Nanobody mutations against ribonuclease H

Target, ribonuclease H: MTEIVEIFTDGACRGNPGPGGWGALLCYQGREKTLSGAESKTTNNRMELMAAIRALETLKRPCRVHLTTDSQYLRQGITCWLSNWKRRGWKTANRQPVKNIDLWQRLDQVAAQHRIEWFWVRGHEGHPGNERADALARSAITNGEEK

Starting nanobody, numbered sequentially along the chain: QVQLQESGGGLVQAGGSLRLSCAASERTDSIYAMGWFRQGPGKEREFAAAITQGGAFKYYADSVKGRFTISRDNDKNTVYLQMNSLKPDDTAVYYCAALRGLSGNEYLLPSAYDYWGQGTQVTVSS

Predicted starting complex, target first:
């Protein structure tokens, strides 16, 4: 419990919808692990969700996690929307379906397995973890187009 | 509430070394990063170094890069600043500071930090 897994995530998308990628950097006890992936037709918000989901899913045991992202969409969902959605059977206040519900439910399930502190930073402001995650996300778009 | 206490300051000859320590209270779970700032005579408080709570990233001001090393104790809430090749221009009060979570602020700026220690004087004689 004294050691923290530090995770940095970012999503990128060329269009809305369009080719997108996600990236994650995980740091623990001086070791680093990178994850990334791409989708040919997606949105930035879905890639932001995928980055967090896939990073948390790679953890093999319950962990204490510090997760840093520049996503305001994740911020609003985690700090404001998620509790209300769950109480209302996954409907918005206007009784419309929750957008990206498939990924929000997946994130909620995996996040419950860990002790997570969320950190919200402004993108492109010199945060090296955020910059590396951004680079992973953008590279995944290019690499995914080749695969 | 996080309480920070610096130690390790003192008088040292130019070219010498000092190691500063910053002990934080047990409640550091919501801390994103710990940093060292310094304020020389007649100058504004300026960034020296910072480290993320798990140690993944370390930052240094250009003026200290290569000479100062920030680190932390894995088993304790203590951050260290190893200062080598000290110059008279390094003379300052050195402050430990902590940046809380959910802040969107730049972690290199003094205004972004929520908790501050009392400071420890470092004097480098020529």
């Amino acid at each position: 419990m004294t050691e923290i897994v530090e995770i940095f995530t970012d999503g990128a998308c060329r269009g809305n919808p369009g080719p997108g990628g996600w990236g994650a950097l995980l740091c623990y006890q001086g070791r680093e692990k990178t994850l990334s992936g791409a989708e040919s037709k997606t949105t930035n918000n879905r890639m932001e969700l995928m980055a967090a989901i896939r990073a948390l899913e790679t953890l093999k045991r319950p962990c204490r996690v510090h997760l840093t992202t520049d996503s305001q969409y994740l911020r609003q969902g985690i700090t404001c929307w998620l509790s209300n959605w769950k109480r209302r059977g996954w409907k918005t206040a206007n009784r419309q379906p929750v957008k990206n519900i498939d990924l929000w439910q997946r994130l909620d399930q995996v996040a419950a397995q860990h002790r997570i502190e969320w950190f919200w930073v402004r993108g492109h402001e010199g945060h090296p973890g955020n910059e590396r995650a951004d680079a992973l996300a953008r590279s995944a778009i290019t690499n995914g187009e080749e695969k | 509430q996080v309480q920070l206490q610096e130690s390790g300051g003192g008088l040292v000859q130019a070219g010498g070394s000092l190691r500063l320590s910053c002990a934080a209270s047990e409640r550091t779970d919501s801390i994103y990063a710990m940093g060292w700032f310094r304020q020389g005579p007649g100058k504004e408080r300026e960034f020296a170094a910072a480290i993320t709570q798990g140690g993944a990233f370390k930052y240094y001001a250009d003026s200290v890069k290569g000479r100062f090393t920030i680190s932390r104790d894995n088993d304790k809430n203590t951050v260290y600043l190893q200062m080598n090749s000290l110059k008279p221009d390094d003379t300052a009060v050195y402050y430990c500071a902590a940046l809380r979570g959910l802040s969107g602020n730049e972690y290199l700026l003094p205004s972004a930090y929520d908790y501050w220690g009392q400071g420890t004087q470092v004097t480098v004689s020529s």

All structures and effects described here are model predictions, and none has been measured in an experiment.

1. We begin with Y32->M in the nanobody's CDR1, where the tyrosine packs against target T68 and F119. The mutant underperforms the starting design in silico, so the start remains our incumbent, the best design so far. The model cannot place the mutant with confidence. A flexible methionine may be a poor substitute for a flat ring on this strand surface.

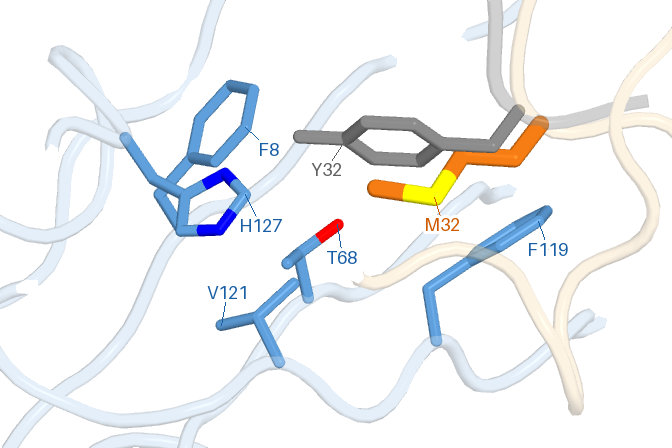
Y32->M near target T68 and F119, with the old side chain gray, the new one orange and target residues blue. Throughout, dashed lines are the polar contacts of just the one model drawn; the discussion ignores those that don't recur across predictions.

2. Next is G101->F in CDR3, at a glycine that only grazes target F119. The mutation is predicted to be neutral, and we leave it behind. The new ring finds no lasting contact, so it seems that proximity to a target aromatic does not guarantee packing.

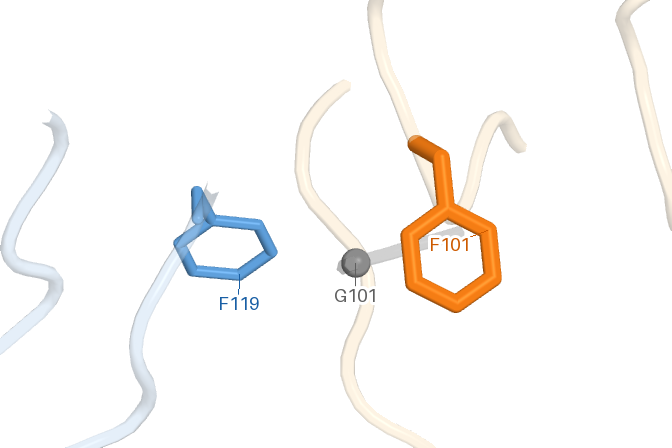
G101->F beside target F119.

3. In CDR2, G54 makes a backbone hydrogen bond to target E6, and here we try G54->F. Computed binding drops sharply, and no reliable pose emerges. The loop may need glycine's small size or backbone freedom to reach E6.

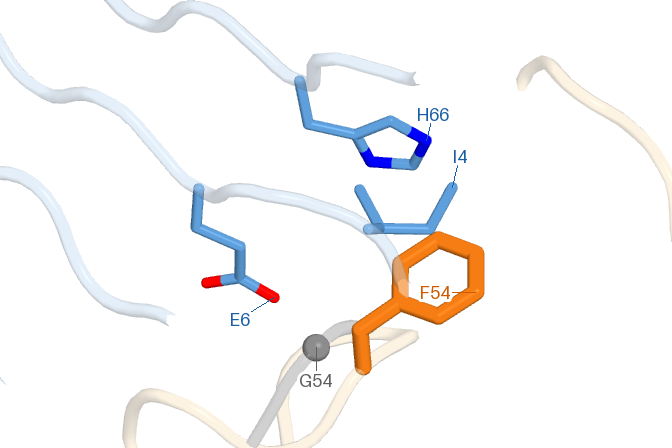
G54->F with target I4, E6 and H66.

4. This mutant pairs T52->P in CDR2 with L102->R in CDR3. The threonine hydrogen-bonds to target E6, while the leucine brushes target W120. The pair is predicted to be strongly deleterious, and the binding mode becomes uncertain. Proline lacks the hydroxyl and constrains the backbone, but the added charge could also be responsible.

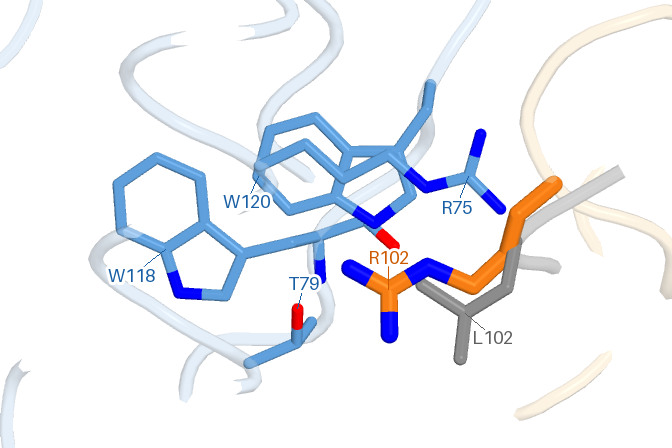
L102->R laid onto the earlier pose, near target R75, T79 and W120.

5. Now we combine D29->E in CDR1 with Q53->N in CDR2. D29 forms salt bridges with target R64 and R115 and a backbone hydrogen bond to target H66; Q53 rests against target I4 and H66. Predicted affinity is much lower, with no dependable pose. Both mutations preserve chemistry while changing length by one carbon, so reach may matter at one or both sites.

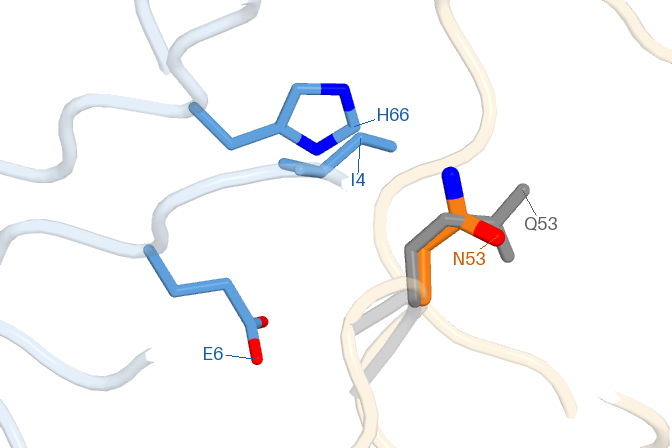
Q53->N with target I4, E6 and H66.

6. Y107->N replaces a CDR3 tyrosine that makes only glancing contact with target G126. Computed binding is essentially unchanged, and the incumbent stays. The asparagine has no stable partner on the target, suggesting that this position is peripheral.

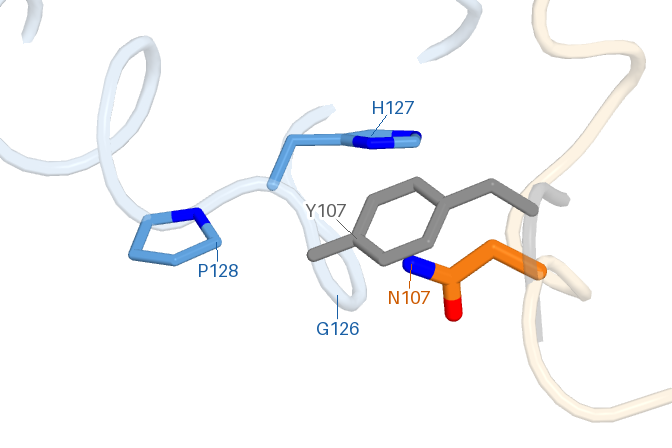
Y107->N near target G126, H127 and P128.

7. Here G54->A joins G104->V in CDR3. The first glycine bonds through its backbone to target E6, and the second skims target W120, V121 and R122. The mutant underperforms in silico and cannot be docked convincingly. Even a methyl group may be too much at 54, although the valine could equally explain the loss.

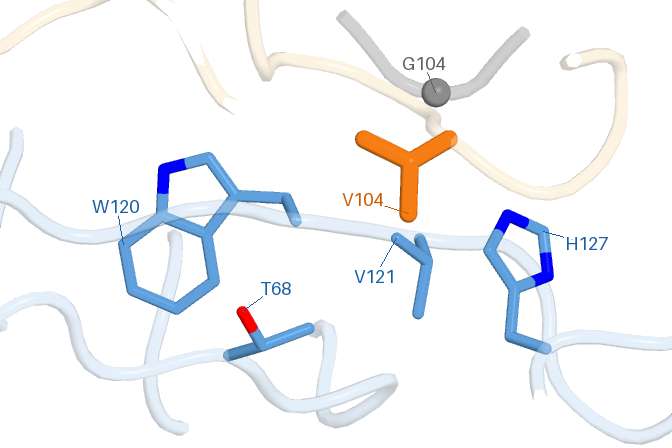
G104->V laid onto the earlier pose, near target W120, V121 and H127.

8. We turn to I31->F in CDR1 with E106->Q in CDR3. I31 lightly touches target H66 and F119, and E106 has no consistent target contact. Together they are predicted to destabilize the complex severely, leaving no trustworthy pose. Such sparse contacts do not explain the result; crowding near the CDR1 contacts is one possibility.

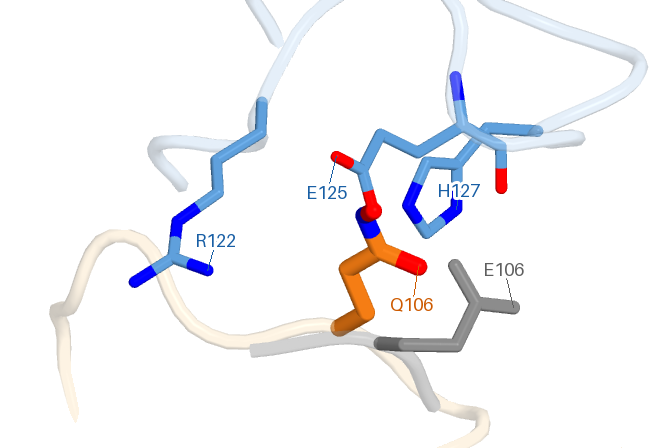
E106->Q near target R122, E125 and H127.

9. The mutations are A56->S in CDR2 and S103->N in CDR3. A56 has a backbone hydrogen bond to target E6 and packs against target E6, F8 and C27, while S103 grazes target W120. Predicted affinity holds level, and neither is kept. Serine retains the backbone bond and C27 contact, adding another hydrogen bond to E6 but losing the packing on E6 and F8. N103 brushes target R122, and nanobody framework residue N74 gains a hydrogen bond to target E3. The polar gains may simply offset the lost packing.

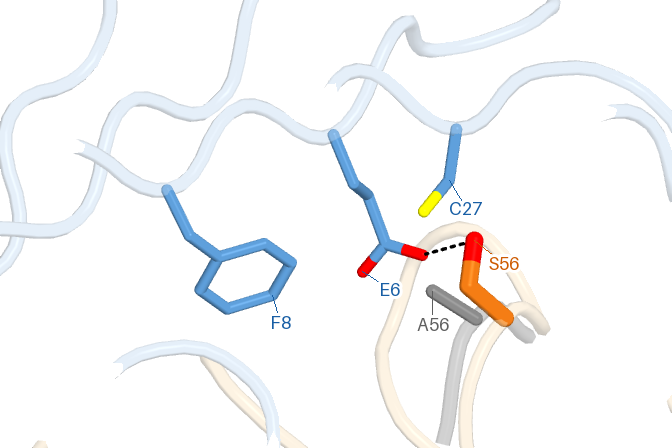
A56->S with target E6, F8 and C27.

10. Two tyrosines change together: Y59->Q in CDR2, where the ring lies against target P128, and Y107->F, at the fringe near target G126. The pair is predicted to be neutral, so the incumbent stands. Neither replacement holds a contact with the target, which suggests that Y59's packing is dispensable.

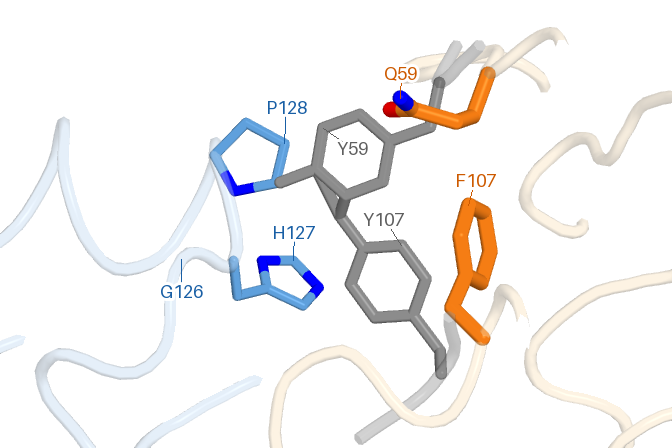
Y59->Q and Y107->F near target G126, H127 and P128.

11. Consider G54->N with G104->W, replacing the glycine bonded to target E6 and the one skimming target W120 to R122. Computed binding falls steeply, and the model settles on no clear pose. Either loop could be distorted by losing its glycine, and the pairing prevents us from telling which.

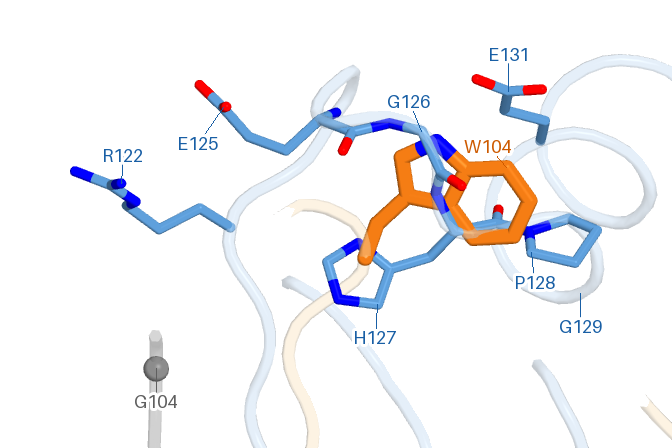
G104->W laid onto the earlier pose, near target R122, E125 and H127.

12. G55->Y alters another CDR2 residue whose backbone hydrogen-bonds to target E6. This mutant underperforms by a wide margin in silico, and its placement is unreliable. A large ring probably does not fit where the loop approaches the target strand so closely.

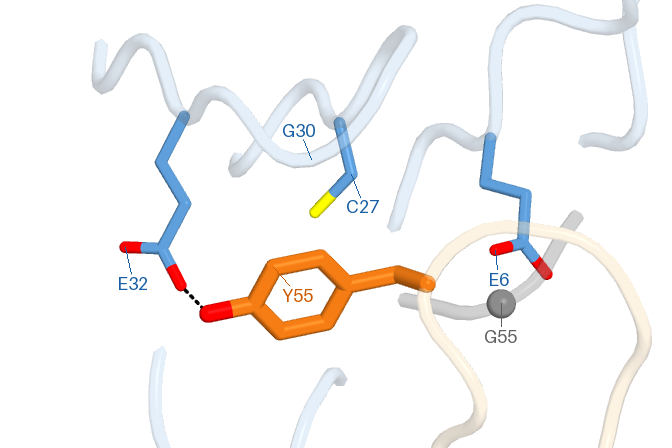
G55->Y with target E6, C27 and E32.

13. We pair I31->V, at the light contact with target H66 and F119, with S103->W, at the light contact with target W120. Computed binding hardly moves, and we retain neither. Valine keeps the same faint contacts, tryptophan packs against target Q72 and W120, and nanobody N105 now meets target H127. Extra contact evidently need not improve the prediction.

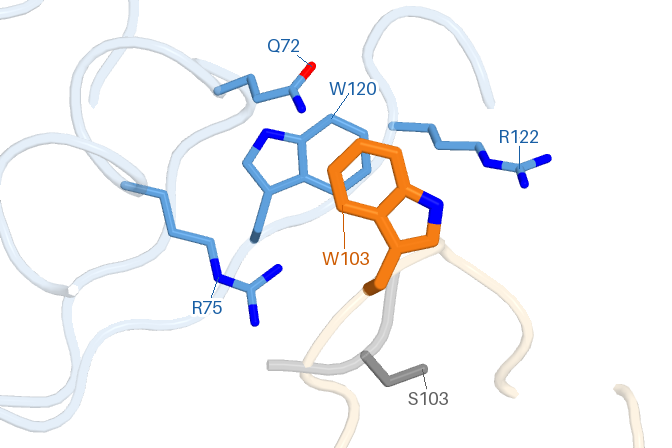
S103->W with target Q72, R75 and W120.

14. Y32->F removes the hydroxyl from the ring that sits on target T68 and F119. The predicted effect is neutral, and the incumbent keeps its tyrosine. Phenylalanine still packs against F119, with target H127 replacing T68 as its other partner. Set beside the methionine result, this suggests that the ring matters more than the hydroxyl.

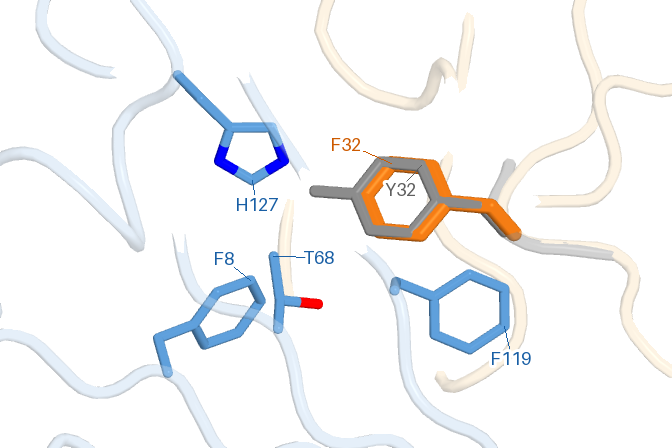
Y32->F with target T68, F119 and H127.

15. With G54->M, we put a flexible side chain on the backbone that bonds to target E6. Predicted affinity is far lower, and no credible pose is found. Both single mutations here fare badly, so the likely issue is the loss of glycine itself.

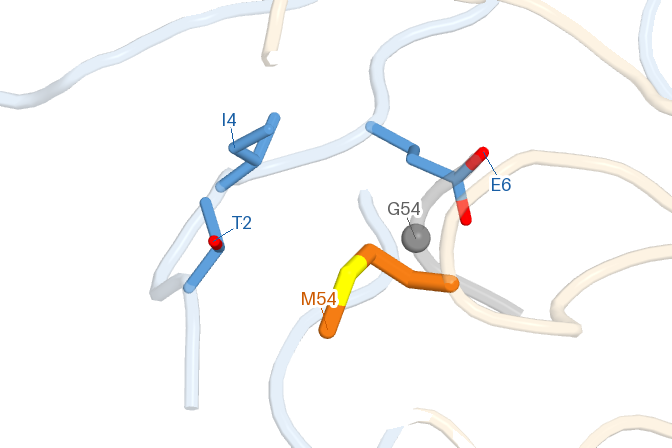
G54->M with target T2, I4 and E6.

16. Y32->S puts a small polar residue in place of the ring against target T68 and F119. It is predicted to be highly deleterious, and the pose is again uncertain. The series fits a need for nonpolar surface: phenylalanine supplies it, methionine perhaps partly, and serine hardly at all.

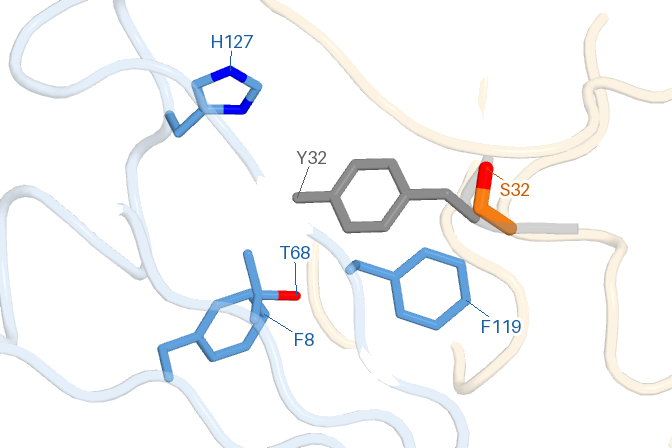
Y32->S with target T68, F119 and H127.

17. S30->F changes a CDR1 serine that just reaches target E117 and F119. The mutant outperforms the incumbent in silico and takes its place. F30 touches the same residues just as lightly, while nanobody N74 gains a hydrogen bond to target E3. That bond also appeared in the neutral mutant 9, so the contacts do not readily explain the gain.

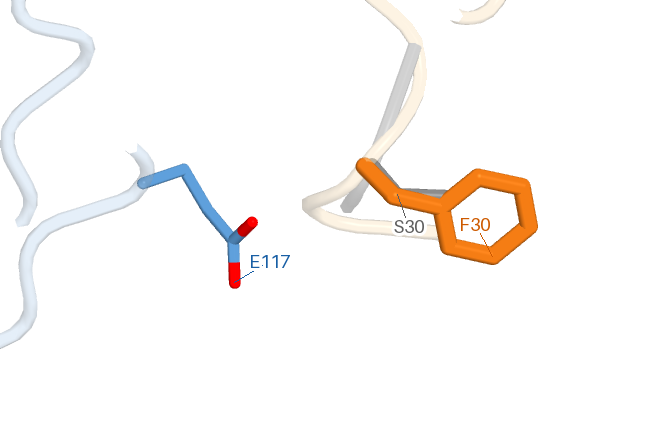
S30->F beside target E117.

18. On the F30 background, we try G55->S and N105->I. G55 makes its backbone bond to target E6, and N105, in CDR3, grazes target E125 and G126. Computed binding rises substantially, and both mutations are carried forward. S55 preserves the E6 bond, and I105 packs against target F119, V121 and H127. Nanobody Y32 gives up the hydrogen bond and packing it had with H127 in the incumbent and packs on target T68. Isoleucine plausibly extends the hydrophobic patch around F119, but neither mutation is tested alone.

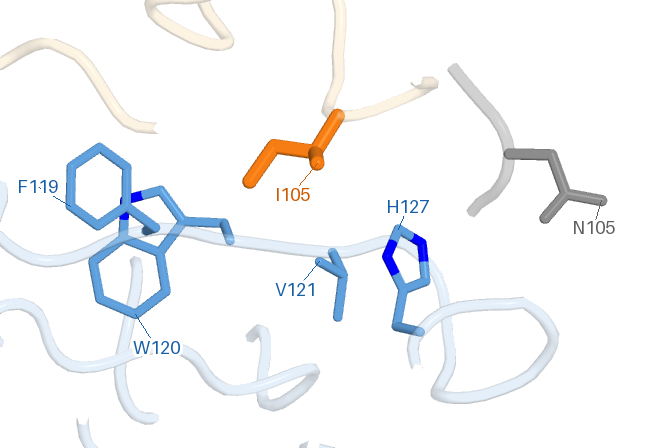
N105->I with target F119, V121 and H127, with the old binder laid onto the new pose.

The best design overall carries S30->F, G55->S and N105->I. It far outperforms the start in silico, and its interface is modelled with confidence.

Final nanobody: QVQLQESGGGLVQAGGSLRLSCAASERTDFIYAMGWFRQGPGKEREFAAAITQGSAFKYYADSVKGRFTISRDNDKNTVYLQMNSLKPDDTAVYYCAALRGLSGIEYLLPSAYDYWGQGTQVTVSS

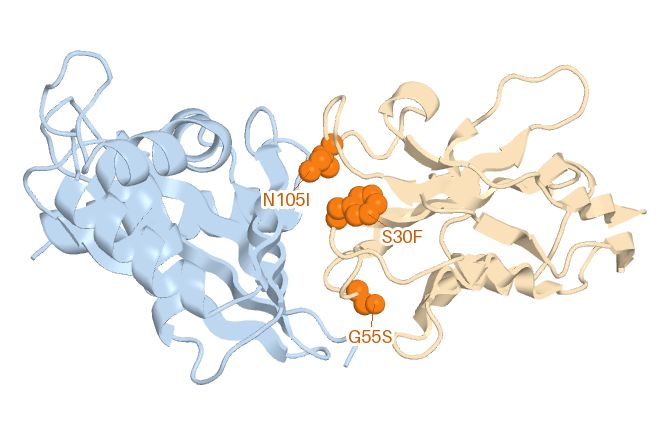
The final complex, with the target pale blue, the nanobody pale orange and the side chains that differ from the start as orange spheres.

So what does this target want? The predictions favor a compact CDR2 loop against target E6, with a hydrogen bond from nanobody T52 and backbone bonds from positions 54 to 56. They favor glycine at 54 and accommodate small residues at 55 and 56. On either side, nanobody Q53 packs on target I4 and H66, and nanobody F57, which is never mutated, covers target F8, L25, P128 and G129.

In CDR1, the modelled interface pairs the acidic D29 with target R64 and R115. Two like-charge approaches remain, nanobody D29 near target E117 and nanobody R27 near target R64, with unknown cost. Around target F119, the predictions favor an aromatic ring at nanobody position 32, phenylalanine at 30 and, alongside S55, a branched hydrophobic side chain at 105.

They disfavor replacing G54, putting a large ring at 55 or removing the ring at 32. Mutations at 29, 52, 53, 102, 104 and 106, and phenylalanine at 31, warrant caution, though they lose predicted binding only as members of pairs. The substitutions tried at 59, 101, 103 and 107 offer no predicted gain.